Client: The target is a tetratricopeptide repeat protein from Planctomycetota.

Its sequence: MKTETKNRFLNSITLPNYEFIITAPEFKKEGEEFTIWFFEGILEKNPNYVDCLLYLGNAYTTHGMYEKGLSVDQKLSRLRPNDPLVHYNLACSYALLKNIDAAFEVLEKAIALGYKDIYHLERDKDLAYLREDVRYQKLIEKIKKR

The starting minibinder: KILGFDPLELFGEVPRLAKDFKGDPEKLAELKELLKEALDKFKNPLLKEMIKAAIEIVEDIEEEKKQ

Predicted complex (target, then binder):
Amino acid sequence: MKTETKNRFLNSITLPNYEFIITAPEFKKEGEEFTIWFFEGILEKNPNYVDCLLYLGNAYTTHGMYEKGLSVDQKLSRLRPNDPLVHYNLACSYALLKNIDAAFEVLEKAIALGYKDIYHLERDKDLAYLREDVRYQKLIEKIKKR
Amino acid sequence: KILGFDPLELFGEVPRLAKDFKGDPEKLAELKELLKEALDKFKNPLLKEMIKAAIEIVEDIEEEKKQ
């Protein structure tokens, strides 16, 4: 569904040299600034809109704004306490801020709630600080035994 | 994290947001006004054309409701 909607939107754009313009560093920078500004604007009027919180939290994290990303992920964990994806993303935010104990705590919760994508977990750069801790291998073994 | 980030994917999300707000004319109007504010704030020509296209999509959804 997202791919189909994205393709319809892109087909409505009629700009010459589109490919040239979208790869320009200036467009990428300003497009990223717009994205954060836009989702912040939506959430001002719709503060509990979960999909927008998810996108904004990821945008903050992608741009190195780790404390803002954590704040959004904490709010999501209150709005959707039984969603394994929300707790996985919260663990990423704690790991990026080197709060290793909290990261493992919420990552365990994500797994208990049904998170199963070990392939993504093992490759996610956001979890890099966890991988030298002995709890990491125990966590991986727990997922595999399920 | 689970969701990646790509400016082109953002503009695919505007139609979805507009559909989510379809039953709420006040939220549709707020979405449209936010996009119009973006035209004054951001100067990149491609970004402005993408914002204009997004405004047209919101306006189309508003007109569907009136029909």

Consultant: Every structure and every effect on binding discussed here comes from computation, not from measurement.

Client: The first trial is K19P, in the binder's first helix, where K19 has no lasting contact with the target. What happens?

Consultant: Predicted binding is weaker. P19 makes no contact either, and elsewhere the binder's N44 leaves target F27 while a few new contacts form. Proline lacks the backbone NH that a helix uses for hydrogen bonding, so it may distort this one.

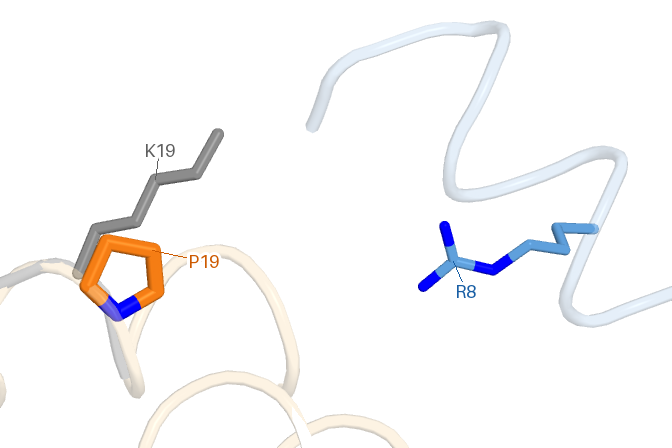
K19P near target R8, with the old side chain in gray, the new one in orange and target residues in blue. These views use one predicted model apiece and draw its polar contacts as dashes; the discussion ignores those that don't recur across predictions.

Client: What about L17E? In the same helix, L17 rests against target F38 and Y49.

Consultant: That is a large predicted loss, and the variant cannot be placed on the target with any confidence. There are no new contacts to trust, but burying a charge against aromatic rings is probably costly.

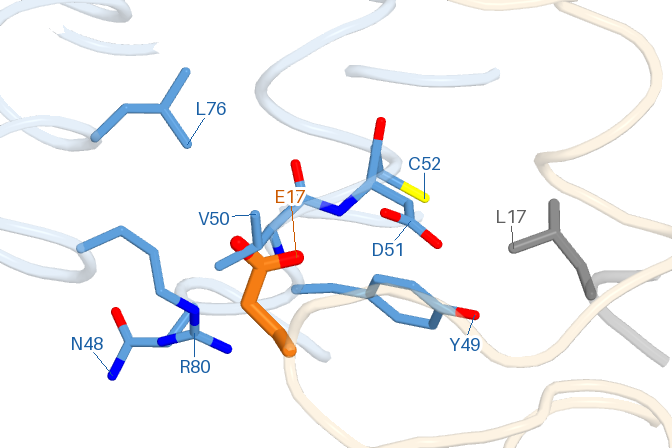
L17E overlaid on the earlier design's pose, with target residues including Y49, D51 and C52.

Client: And P15G? This first-helix proline makes no persistent contact with the target.

Consultant: Predicted binding is about the same. G15 also stays clear, though the binder's L17 picks up target C52. The proline ring seems dispensable.

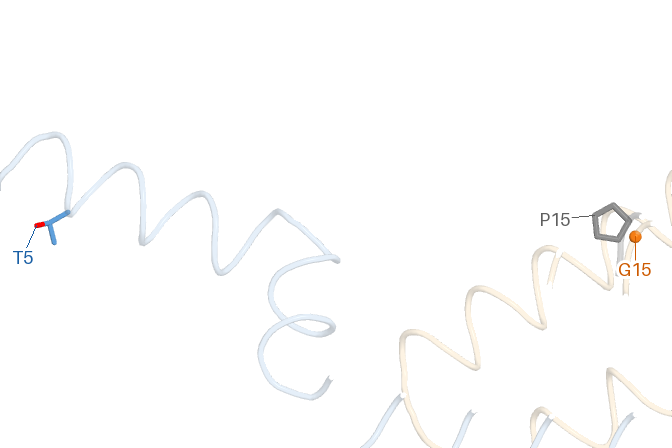
P15G with target T5.

Client: In the binder's second helix, L34 nestles among target W37, F38, G41 and I42. How does L34W fare?

Consultant: It comes out far behind in the prediction. W34 still meets W37, F38 and G41 and hydrogen-bonds to the F38 backbone, but it loses I42. The site probably fits leucine closely, and a new hydrogen bond cannot make up for an oversized ring.

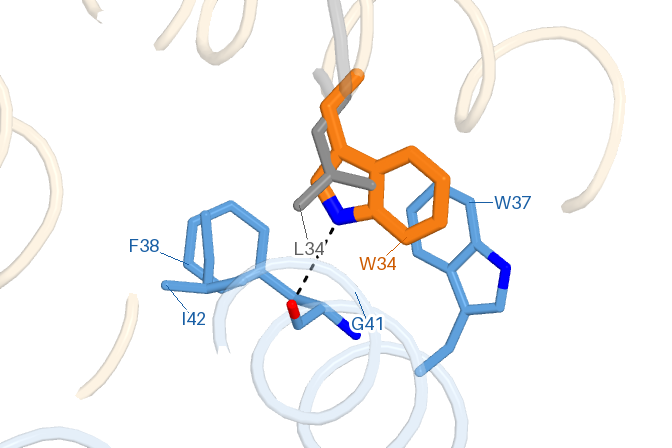
L34W among target W37, F38, G41 and I42.

Client: Next is F21I. The binder's F21, in the first helix, lies against target Y49.

Consultant: The mutation is expected to hurt. I21 has no dependable contact, and the binder's E13 loses its hydrogen bond to target Y55. Its V14 and L34 also lose target F38 and I42, respectively. The phenyl ring may provide reach that helps seat the helix.

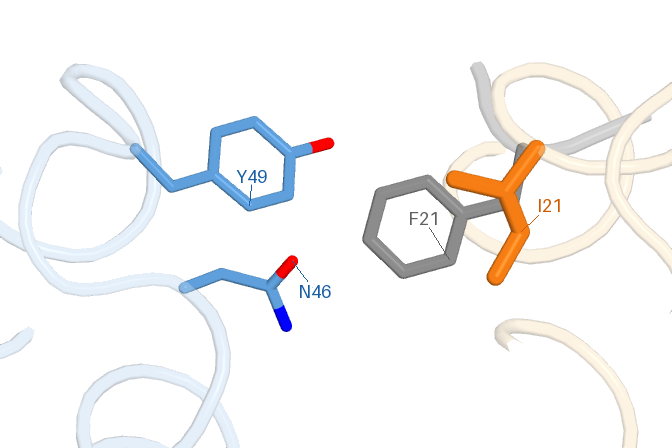
F21I with target N46 and Y49.

Client: The binder's third helix has M50 touching target I13 and F27. What does M50I do?

Consultant: Little changes in the prediction. I50 keeps F27 and gives up I13, which suggests the I13 contact contributes little.

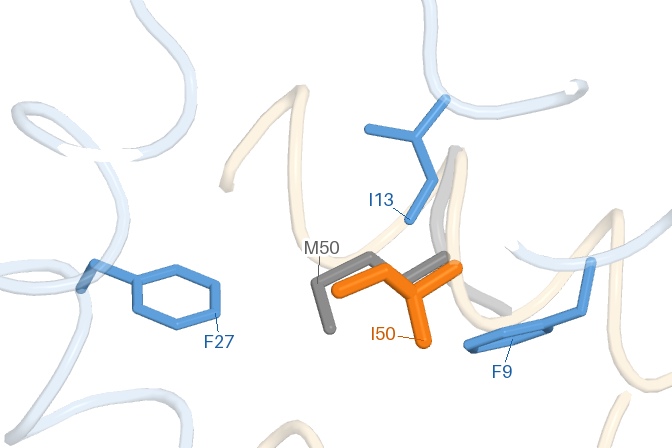
M50I with target F9, I13 and F27.

Client: And M50Y, replacing the same methionine beside target I13 and F27?

Consultant: It too comes out level in the prediction. Y50 meets target Y18 and F34 instead. This position appears to accept quite different shapes, each finding some nonpolar surface.

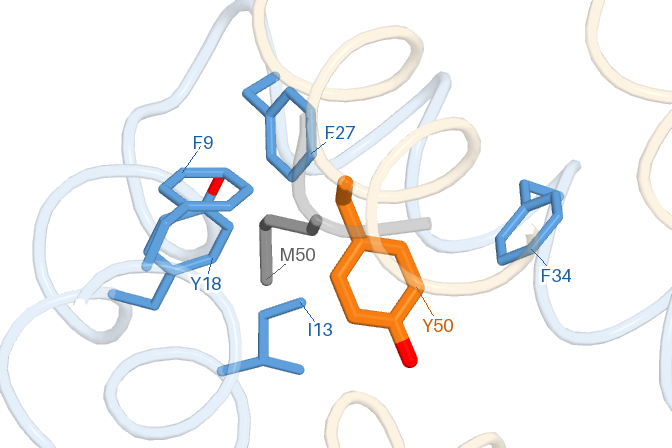
M50Y with target F9, I13, Y18, F27 and F34.

Client: What of A38G? In the binder's second helix, A38 sits against target F34 and W37.

Consultant: Predicted binding is stronger, and A38G becomes the running best. G38 only grazes those rings, while the binder's E9 gains a salt bridge to target K6. Glycine usually destabilizes a helix, but removing the methyl may let this one settle more comfortably against the aromatic surface.

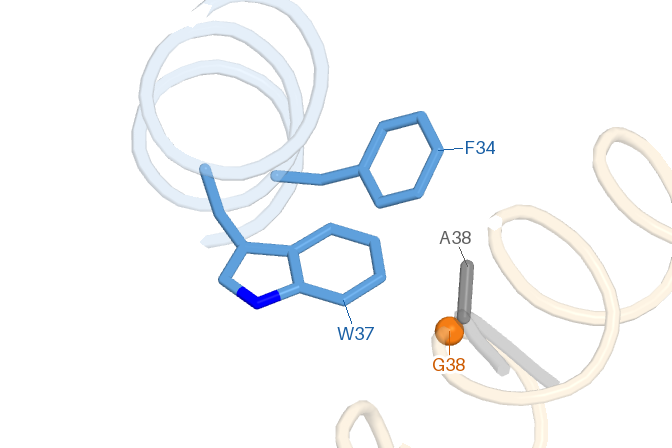
A38G facing target F34 and W37.

Client: On that running best, E9A replaces the first-helix glutamate that pairs with target K6. What follows?

Consultant: There is no real predicted gain or loss. A9 has no lasting contact, and a few nonpolar contacts elsewhere lapse. The salt bridge therefore seems an unlikely explanation for the predicted gain from A38G.

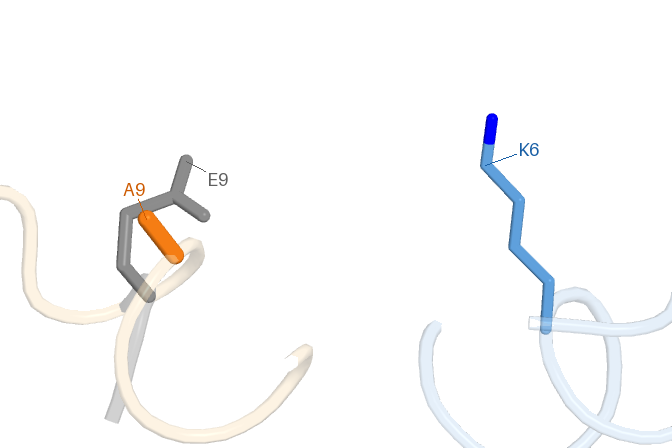
E9A with target K6.

Client: Nearby, the binder's F11 touches target F9 and F34. How about F11L?

Consultant: Predicted binding holds roughly steady. L11 retains target F9 but not F34, and the binder's I57 picks up target T5. A smaller hydrophobic side chain apparently suffices.

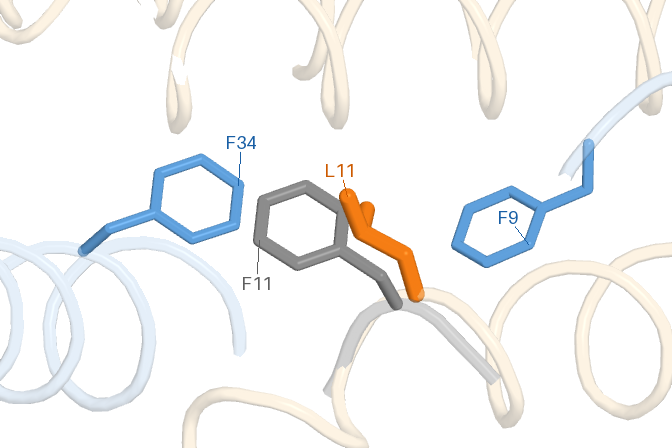
F11L with target F9 and F34.

Client: In the binder's N-terminal loop, I2 contacts target L85, Y88 and H120, and its backbone hydrogen-bonds to target N89. What does I2V do?

Consultant: It is expected to make little difference. V2 keeps L85, Y88 and the backbone bond, losing H120. Valine has the same branching, and the extra carbon seems unnecessary.

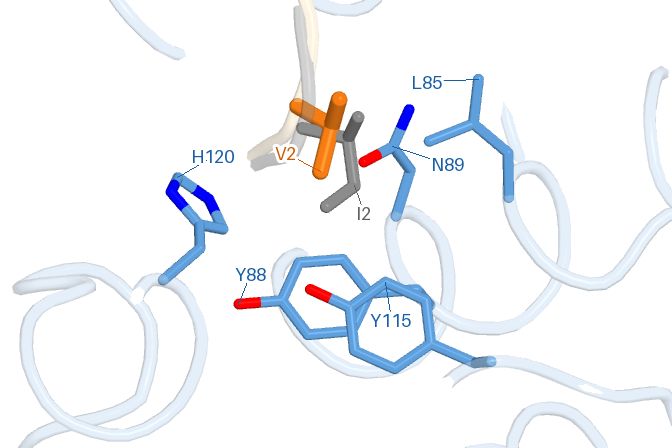
I2V with target L85, Y88, N89, Y115 and H120.

Client: Then G38N, where the binder's glycine just brushes target F34 and W37?

Consultant: Predicted binding is much weaker. N38 presses against both rings, and the binder's F5 shifts from target E32 to F39 and Y55. Glycine, alanine and asparagine fare progressively worse in the predictions, suggesting there is little room here. Burying a polar amide may add to the cost.

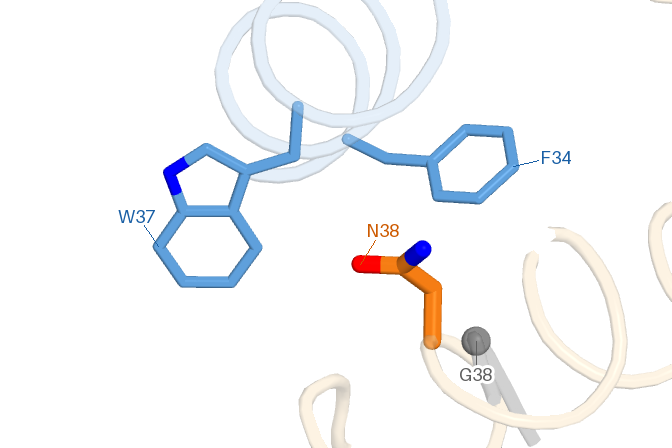
G38N facing target F34 and W37.

Client: F42, in the loop after the binder's second helix, lies across target E30, E33, F34 and W37. What about F42N?

Consultant: It is expected to hurt badly. N42 only skims F34. The backbones of binder K43 and N44 lose their hydrogen bonds to target E30, although the N44 side chain forms one. The phenyl ring probably both covers this patch and holds the loop in position.

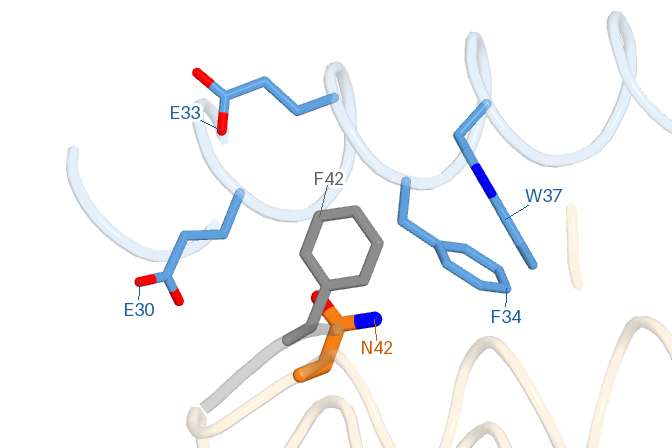
F42N with target E30, E33, F34 and W37.

Client: The binder's K1 forms a salt bridge with target D73 and lies against T61, N89 and C92. It also hydrogen-bonds to target G57, T61 and S93 and, through its own backbone, to H120, D124 and D126. How does K1L do?

Consultant: It comes out about even in the prediction. L1 keeps only the backbone bond to D124, and the binder's I2 loses its bond to target N89. The contacts do not explain why so much can go with so little predicted effect.

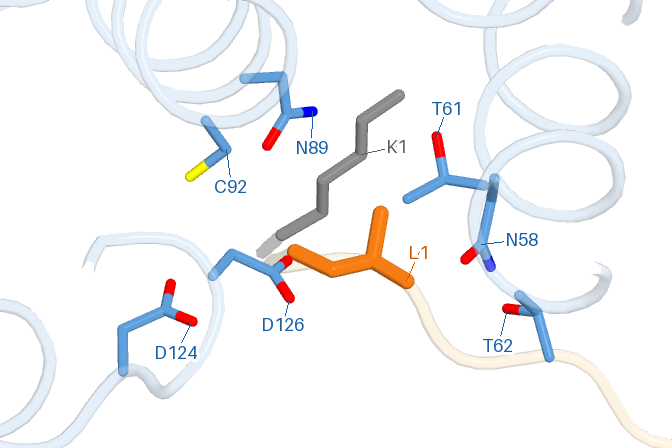
K1L with target residues including T61, N89, C92, D124 and D126.

Client: In the first helix, the binder's L8 touches target L10 and I22. And L8F?

Consultant: Predicted binding hardly moves. F8 meets target F27 instead, so one nonpolar contact seems able to stand in for another.

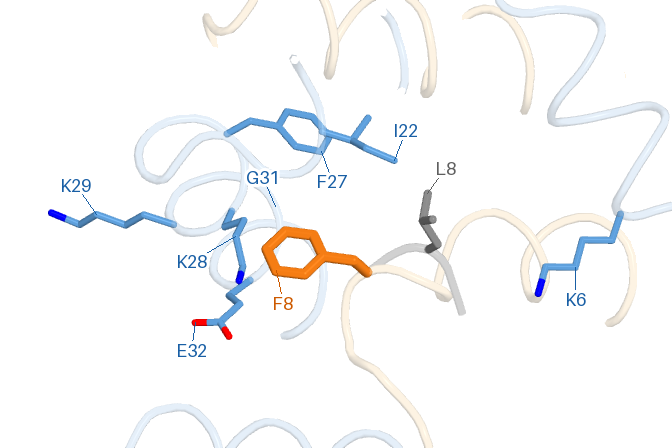
L8F with target residues including I22, F27 and G31.

Client: What happens with L17I, at the binder leucine that rests against target F38 and Y49?

Consultant: It brings a predicted gain and joins A38G in the running best. I17 keeps Y49 and trades F38 for target I42. The binder's L31 also reaches I42, and its R16 settles against target D51. Unlike glutamate, isoleucine keeps the site nonpolar, and its branching may fit better than leucine's.

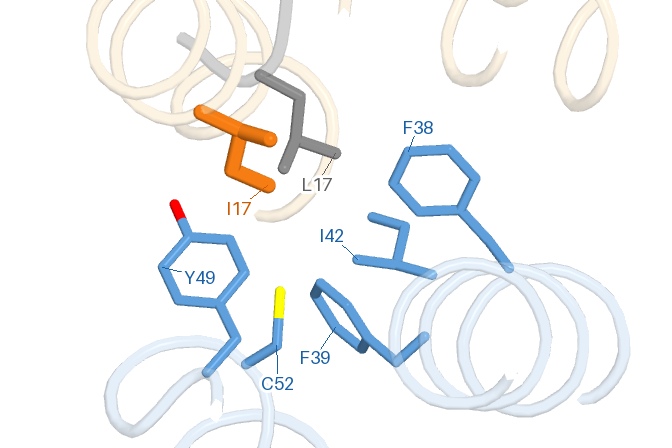
L17I with target F38, F39, I42, Y49 and C52.

Client: One helical turn away, the binder's V14 makes only glancing contact with target F38. What about V14I?

Consultant: The prediction is essentially unchanged. I14 sits more firmly against F38, but binder I17 and L31 both lose target I42. The gain and the losses may cancel.

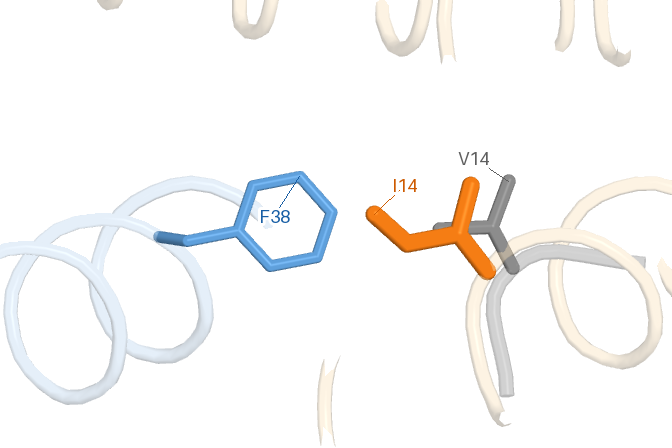
V14I with target F38.

Client: In the third helix, the binder's L47 lies against target E30 and F34. How does L47N fare?

Consultant: It falls far behind in the prediction. N47 hydrogen-bonds to E30 and touches target F27, but leaves F34. The polar bond probably cannot replace leucine's nonpolar cover of that ring.

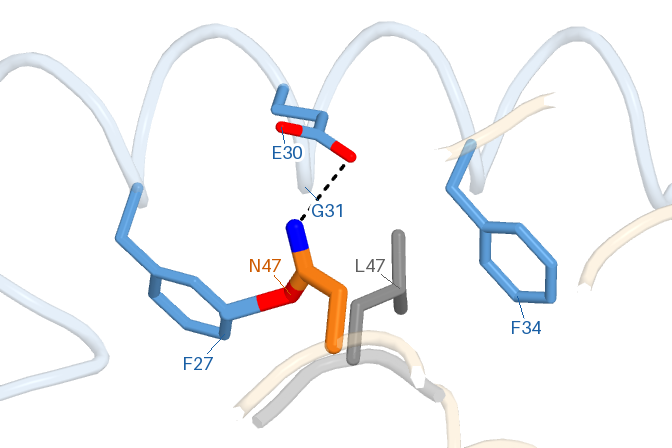
L47N with target F27, E30, G31 and F34.

Client: Which design is best overall?

Consultant: The one carrying A38G+L17I. Its predicted binding is much stronger than the starting design's, and its interface is modelled with confidence.

Its sequence: KILGFDPLELFGEVPRIAKDFKGDPEKLAELKELLKEGLDKFKNPLLKEMIKAAIEIVEDIEEEKKQ

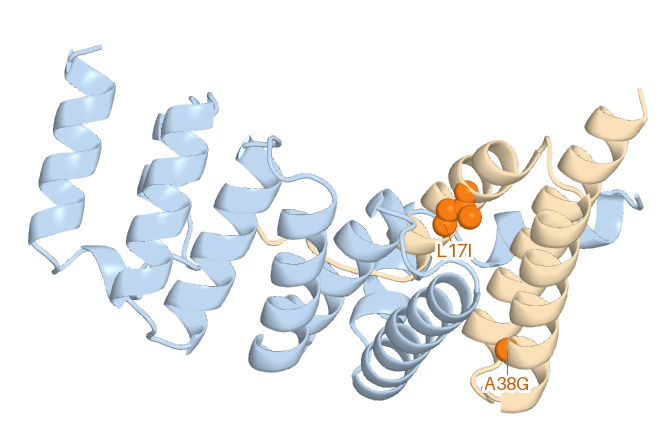
The final complex, with the target in pale blue, the binder in pale orange and the mutated positions as orange spheres.

Client: So what does this target want from a binder?

Consultant: The predictions favor closely fitted nonpolar cover of the target's F34, W37, F38, I42 and Y49. On the binder, that means isoleucine at 17 against target I42 and Y49, and phenylalanine at 21, also against Y49. It means leucine at 34 between target W37 and I42, phenylalanine at 42 over target F34 and W37, and leucine at 47 against F34. Position 38 does best with glycine, which likely leaves room for the target's rings.

Binder positions 2, 8, 11, 14 and 50 tolerate the other hydrophobic or aromatic residues tried, and the salt bridges from K1 and E9 each appear optional. The predictions disfavor a charge at 17, asparagine at 38, 42 or 47, tryptophan at 34, isoleucine in place of the ring at 21, and proline at 19. In this aromatic region, fit seems to matter more than an added hydrogen bond.